User: The target is 4-hydroxy-4-methyl-2-oxoglutarate aldolase from Alphaproteobacteria, and the starting design is an 81-residue minibinder.

Target: MQATTADLYDAHPQAVEVCDLQFRSFGRRMRFFGQCATLRTYENHLPILQALKANGTGRLLVVDGGGSLRVGLVGDRIAGIAVENNWAGIVIFGAIRDSTAVNQLDIGIKALGATARRGWKDTTEALEGPVEFGSVQFQPGSWIYADEDSVIVSPVELSLETPLVDETGATVA

Starting design: QINFSKTEKKILKYFLKIFEMAKKKEKIDEKKFRKYLKKLKKYYKKITDSRKYWAVALPILARKLKKRGYDELAKEVEDVI

Structure prediction before any mutation:
Amino acid sequence: MQATTADLYDAHPQAVEVCDLQFRSFGRRMRFFGQCATLRTYENHLPILQALKANGTGRLLVVDGGGSLRVGLVGDRIAGIAVENNWAGIVIFGAIRDSTAVNQLDIGIKALGATARRGWKDTTEALEGPVEFGSVQFQPGSWIYADEDSVIVSPVELSLETPLVDETGATVA
Amino acid sequence: QINFSKTEKKILKYFLKIFEMAKKKEKIDEKKFRKYLKKLKKYYKKITDSRKYWAVALPILARKLKKRGYDELAKEVEDVI
């Protein structure tokens, strides 16, 4: 990802929504983007594992974990599977675990924090479809851009090289 | 990266105008919204290859309108597809 989230916001304020949460960054990628898949789960890691087994090319996963910091929803094993399946990253309204090992992987992860406790539920049930946190709605297929500062959401792909235009051809700020 | 044709740039222009209206907390000027949506629909009918892109973006707008209580506008947006 060449552009920062701040640059994308400044260039496309009419398209960009900013997630209000203060995330921590994990994994080696500090910057990542793609179209999102979404799911909701509460203190249960298995649906995340199941989703990340699919082909992730050009995509990232947005997880509404309810904001729980009690359970690490993603550890090094699950993050490793995401790398194997070419996922650009994961955005988690919740926590991860095994951050030292996760930080060696070629993936980007945004989460609220880290904890030692793993999930203990044995169901892959999860709610698919739109999720909402940090004052933004994540629809499946939304474009997500993440860097050191923010997670931002747009219904359309953004670029500094292909600016959005108004009816006169001028870039809309 | 997006490589939009002339027609797709017009669709994007009108989409962003109505998406911005849907984002704001202010009451939507529905007459103005429908004017832009009509222009968007006119250009949408001319494309064939990029419809998958708009099949994602237009439902995003429609869901935002529904959450704000603009069910008729949301249906009109969905009907573009």
């Amino acid at each position: 990802m060449q552009a920062t989230t701040a640059d994308l916001y400044d260039a496309h304020p009419q398209a960009v929504e900013v997630c209000d949460l203060q995330f921590r960054s994990f994994g080696r990628r500090m910057r990542f983007f793609g179209q999102c898949a979404t799911l909701r789960t509460y203190e249960n890691h298995l649906p995340i594992l199941q989703a990340l087994k699919a082909n992730g090319t050009g995509r990232l996963l947005v997880v509404d974990g309810g904001g729980s910091l009690r359970v690490g929803l993603v550890g090094d094993r699950i993050a490793g599977i995401a790398v194997e399946n070419n996922w650009a990253g994961i955005v988690i309204f919740g926590a991860i675990r095994d951050s030292t090992a996760v930080n060696q992987l070629d993936i980007g992860i945004k989460a609220l924090g880290a904890t030692a406790r793993r999930g203990w539920k044995d169901t892959t049930e999860a709610l698919e479809g739109p999720v909402e946190f940090g004052s933004v709605q994540f629809q499946p297929g939304s474009w997500i851009y993440a860097d050191e500062d923010s997670v931002i959401v747009s219904p359309v792909e953004l670029s500094l090289e292909t600016p959005l235009v108004d009816e006169t051809g001028a870039t809309v700020a | 990266q997006i490589n939009f044709s002339k027609t797709e740039k017009k669709i994007l222009k009108y989409f962003l105008k109505i998406f911005e209206m849907a984002k704001k907390k202010e009451k939507i000027d529905e007459k103005k919204f429908r004017k832009y949506l009509k222009k968007l629909k006119k250009y949408y009918k001319k494309i064939t290859d990029s419809r998958k892109y708009w099949a994602v973006a237009l439902p995003i707008l429609a869901r935002k309108l529904k959450k704000r209580g603009y069910d008729e506008l949301a249906k009109e947006v969905e009907d573009v597809i």

How does the binder sit?

Advisor: Its first helix lays L12, F15, L16 and F19 across target Q14, A15, P155, V156 and L164. On its third helix, V56, I60 and R63 meet the surface around target Q139, while K64 and K67 form salt bridges with target E17 and E132. All structures and binding effects here are computed predictions, not laboratory measurements.

User: Say whether the binder swaps F15->I and F19->W together raise binding.

Advisor: They don't; they lower predicted binding. In the first helix, F15 rests on target P155 and V156, and F19 on target A15 and P155. The variant has no reliable placement. Both phenyl rings may fit closely around the proline, but the two effects can't be separated.

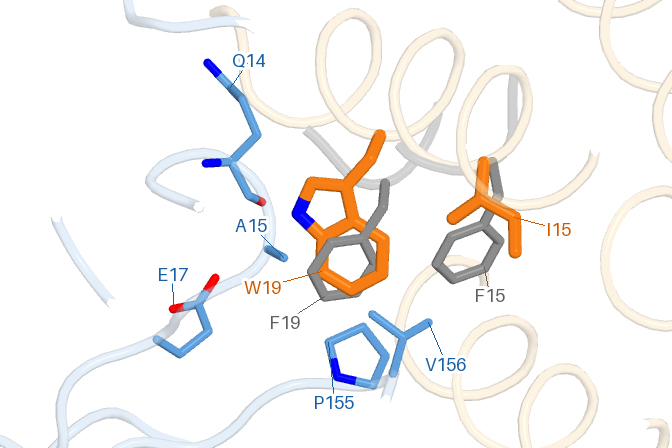
F15->I and F19->W near target A15, P155 and V156, with old side chains gray, new ones orange and target residues blue. Throughout, dashed lines are the polar contacts of just the one model drawn; a bond that most other predictions lack is treated as absent in the text.

User: Is binding diminished in the V56->K variant?

Advisor: Yes, predicted binding is diminished relative to the start. Binder V56 lies against target G141, and with lysine the pose becomes uncertain. A long, charged side chain probably suits this close approach to the backbone poorly.

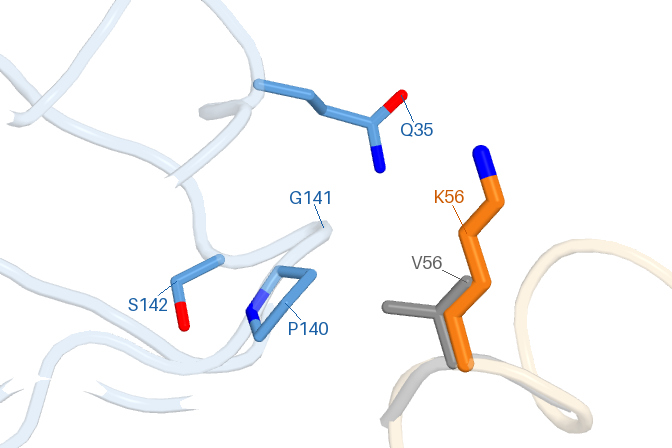
V56->K overlaid on the starting pose, near target P140, G141 and S142.

User: Would you expect F15->W with L16->Y to destabilise the complex?

Advisor: Yes, the complex is likely destabilised. Binder F15 covers target P155 and V156, and its neighbour L16 meets target Q14, A15 and L164. No dependable pose emerges. Enlarging both might crowd the first helix's face, though neither swap can be blamed alone.

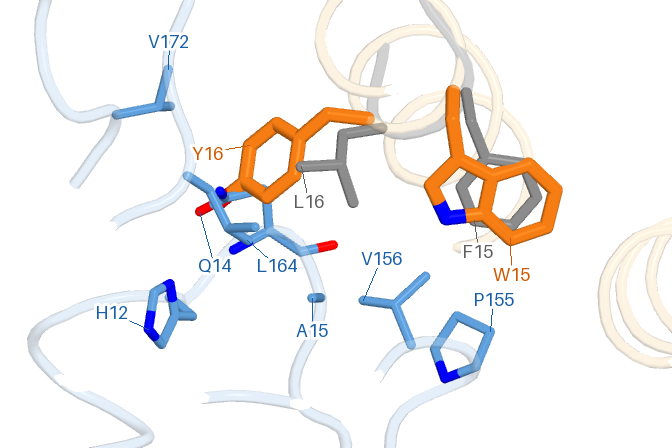
F15->W and L16->Y overlaid on the starting pose, near target Q14, P155 and L164.

User: Describe the change in predicted affinity resulting from K13->R.

Advisor: Predicted affinity falls. K13, on the binder's first helix, only grazes target V165, and arginine keeps its charge. The variant can't be placed reliably, and the contacts don't explain why.

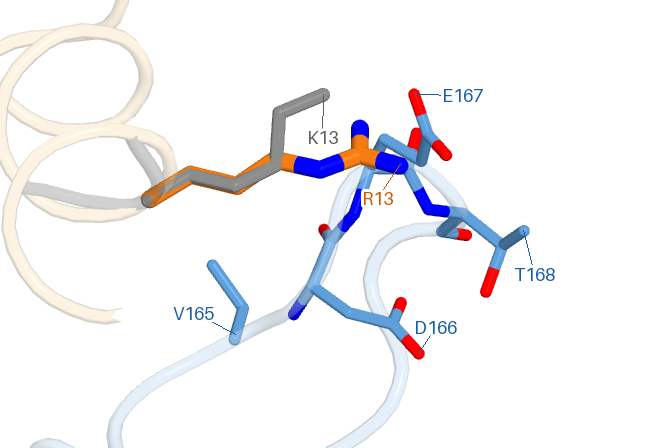
K13->R overlaid on the starting pose, near target V165, D166 and E167.

User: Could L16->A with I60->R give the binder a tighter hold?

Advisor: No, a looser hold is predicted, with no settled pose. Alanine shortens the side chain that reaches target Q14, A15 and L164, while arginine puts a charge where binder I60 meets target Q139 and P155. Either could spoil nonpolar packing.

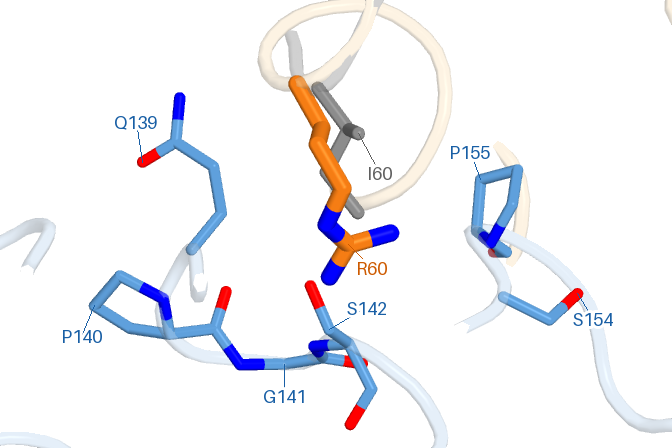
I60->R overlaid on the starting pose, near target Q139, S142 and P155.

User: Could L12->V with F19->L cost the binder some grip?

Advisor: Yes, the modelled grip loosens. Binder L12 sits against target V156 and L164, and F19 against target A15 and P155. The new contacts are uncertain, but both replacements are smaller, so staying hydrophobic may not be enough without filling the space.

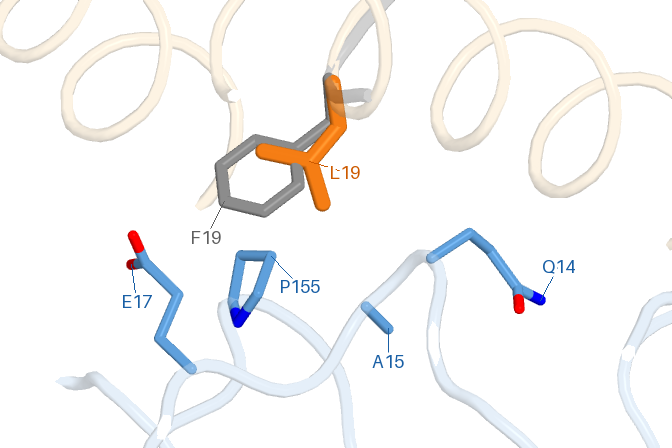
F19->L overlaid on the starting pose, near target A15 and P155.

User: Say whether A57->M with P59->Q raises binding.

Advisor: It doesn't; it lowers predicted binding and leaves the pose unresolved. On the third helix, A57 just brushes target P155 and V156, and P59 target Q139. Methionine might lack room, but such faint contacts establish no cause.

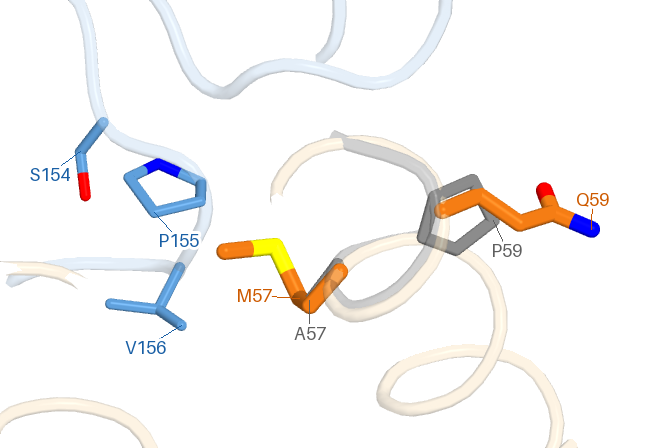
A57->M and P59->Q overlaid on the starting pose, with target S154, P155 and V156.

User: Is binding diminished in the variant with K13->N and L16->R?

Advisor: Yes, it is predicted to be diminished, so the start remains the running best. Binder K13 hardly reaches target V165, whereas L16 nestles against target Q14, A15 and L164. Burying arginine there could be costly, though the new pose is unclear and asparagine may contribute.

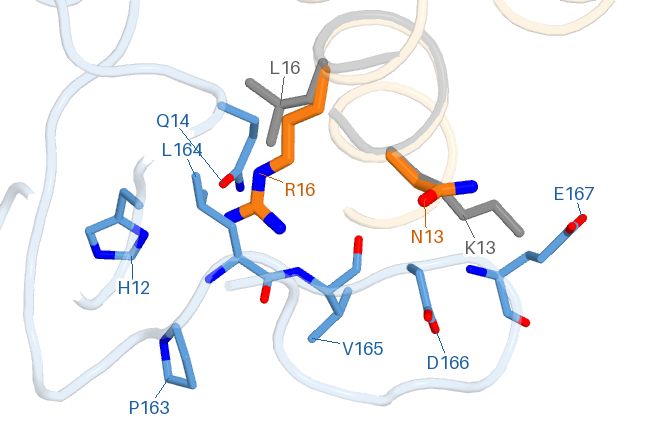
K13->N and L16->R overlaid on the starting pose, near target Q14, L164 and V165.

User: Would you expect R63->Y to destabilise the complex?

Advisor: No, the complex is likely stabilised, and by a large margin. On the third helix, R63 lies against target P130 and Q139. Tyrosine keeps both and adds target Q137, while binder E20 gains a hydrogen bond to target Q14. A rigid ring plausibly covers this patch better than flexible arginine. This variant becomes the running best.

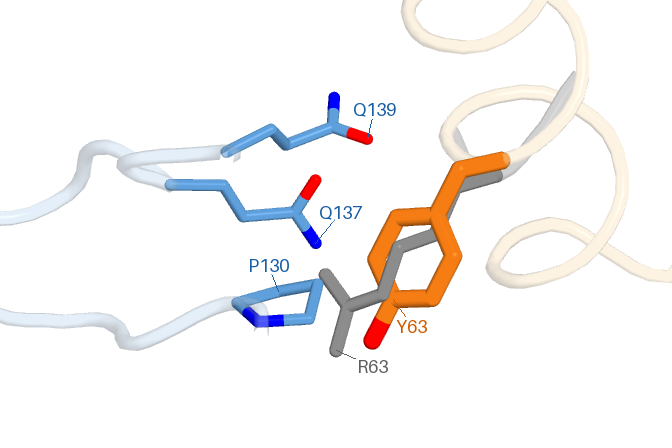
R63->Y beside target P130, Q137 and Q139.

User: Describe the change in predicted affinity from adding K13->S and A57->Y.

Advisor: Predicted affinity falls steeply. In the running best, K13 touches target D166 and A57 skims target P155 and V156. The variant has no trustworthy pose. Tyrosine may be too bulky there, or serine may forfeit a useful contact.

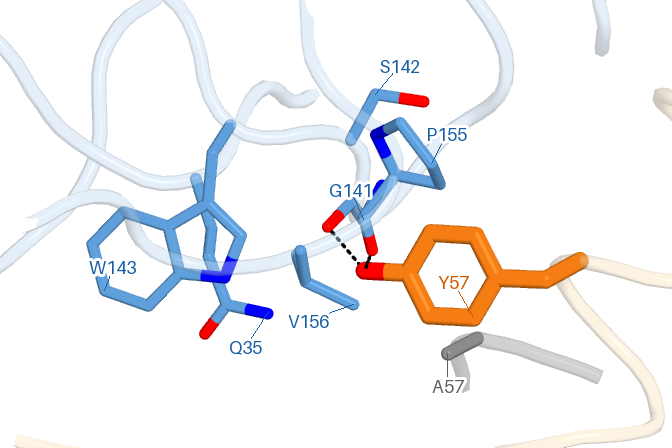
A57->Y near target W143, P155 and V156.

User: Could F4->Y with L16->Y give the binder a tighter hold?

Advisor: Yes, a tighter hold is predicted. F4, in a binder loop, has no lasting contact, whereas Y4 hydrogen bonds to the backbone of target E157. Y16 keeps leucine's contacts with target Q14 and A15, reaches target L164 and H12, and hydrogen bonds to that histidine. Elsewhere, binder A57 settles against target P155, binder F15 and Y53 leave target V156, and binder E20 loses its hydrogen bond.

Both new hydroxyls find partners, so either swap may help. L16->Y fares worse alongside F15->W, which suggests its surroundings matter. Both tyrosines join Y63 in the running best.

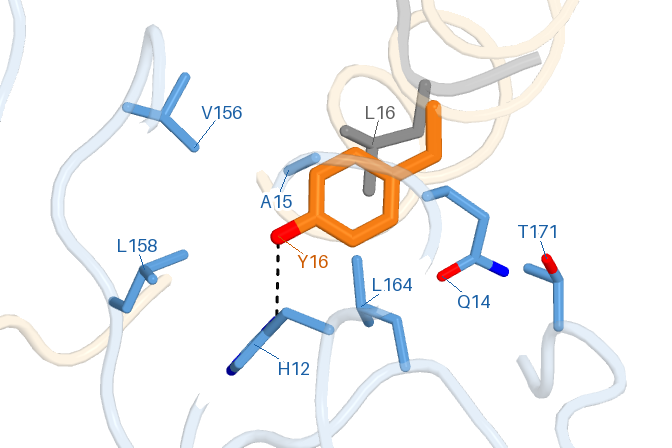
L16->Y among target H12, Q14, A15 and L164.

User: Could K17->L cost the binder some grip?

Advisor: No, the predicted grip stays about as before. Neither side chain at this first-helix position makes a steady target contact, which probably explains the indifference. The running best keeps K17.

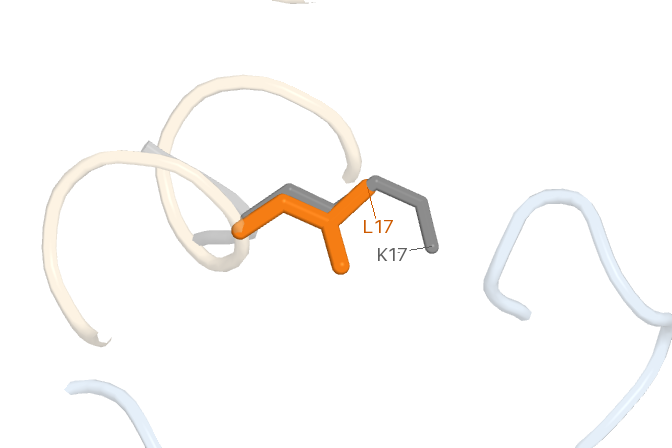
K17->L, with no target residue close enough to draw.

User: Say whether Y4->F with I60->F raises binding.

Advisor: It doesn't; it lowers predicted binding sharply. Without its hydroxyl, binder residue 4 loses the bond to target E157 and only grazes target T162. F60 retains isoleucine's packing with target Q139, S142 and P155 and adds Q137 and V153, but its backbone hydrogen bond moves from target Q139 to Q137. Binder Y63 also loses target Q139. The missing hydroxyl, the rearrangement or both could be responsible, and neither swap is kept.

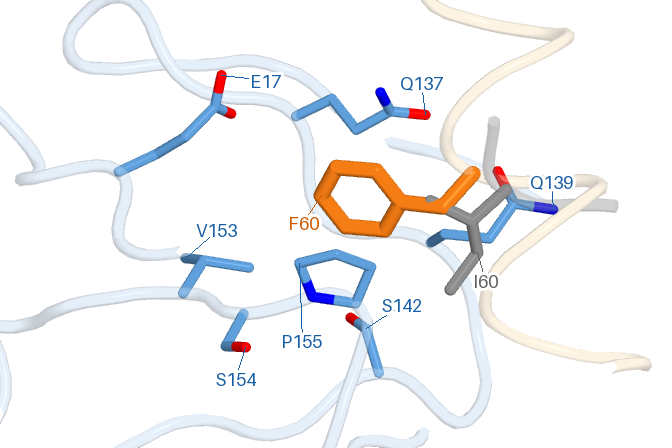
I60->F among target Q137, Q139, S142, V153 and P155.

User: Is binding diminished in the P59->N variant?

Advisor: No; predicted binding is enhanced. Proline and asparagine alike scarcely reach target Q139. Elsewhere, binder F15 and Y53 regain target V156, Y53 hydrogen bonds to the backbone of target E157, and binder A57 eases off target P155. Proline cannot donate a helical hydrogen bond, so replacing it may let the third helix seat better. The earlier P59->Q also removes it, but A57->M might mask any benefit there. N59 is carried forward.

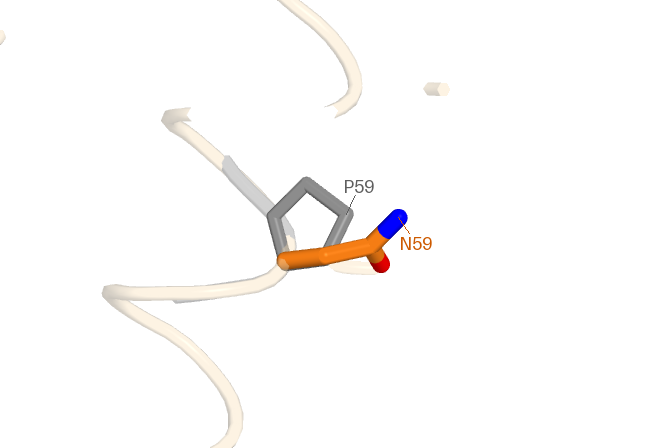
P59->N, with no target residue near enough to show.

User: Would you expect K23->Y to destabilise the complex?

Advisor: Yes, the complex is likely destabilised severely. From the first helix, K23 hydrogen bonds to the backbone of target P13, Q14 and V16. Tyrosine merely leans on target E17, and binder K64 loses its salt bridge to that residue. Binder F19 gains contacts with target Q14 and V16, and binder K24 bonds to the V16 backbone, apparently without compensating. Lysine's ammonium group can serve several carbonyls at once, as a tyrosine hydroxyl cannot. K23 stays.

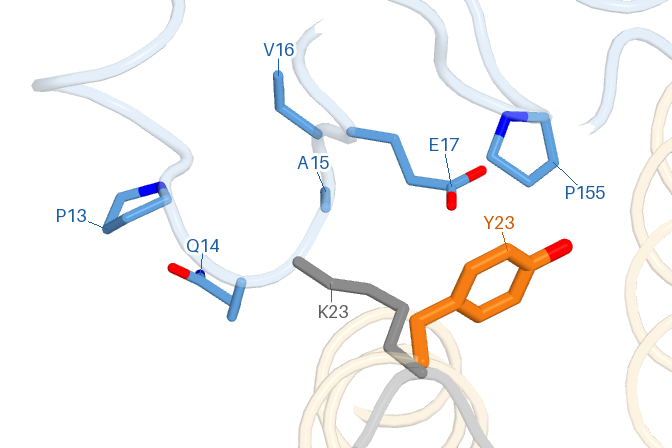
K23->Y beside target P13, Q14, V16 and E17.

User: Which design is best overall, and what does this target want?

Advisor: The best carries F4->Y, L16->Y, P59->N and R63->Y. It is predicted to bind far better than the start, with a confidently modelled interface.

Final design: QINYSKTEKKILKYFYKIFEMAKKKEKIDEKKFRKYLKKLKKYYKKITDSRKYWAVALNILAYKLKKRGYDELAKEVEDVI

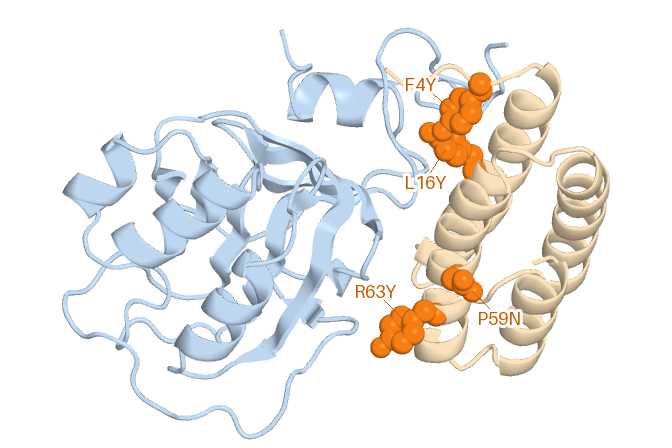
The final complex, with the target pale blue, the binder pale orange and side chains that differ from the start as orange spheres.

The predictions favor a closely fitted nonpolar centre, with binder L12, F15, F19 and I60 around target P155 and V156, and compact V56 against target G141. Around it they favor binder tyrosines: Y63 over target P130 and Q139, the clearest single gain, and the pair Y4 and Y16, bonding to target E157 and H12. They also favor asparagine over proline at binder position 59, and lysines at 23 for the target's backbone and at 64 and 67 for target E17 and E132.

They disfavor tyrosine at binder position 23, lysine at 56 and, for unclear reasons, arginine at 13. Less certainly, since these swaps come in pairs, they argue against charge at 16 or 60, bulk at 57 or 60, and resizing the side chains at 12, 15 and 19.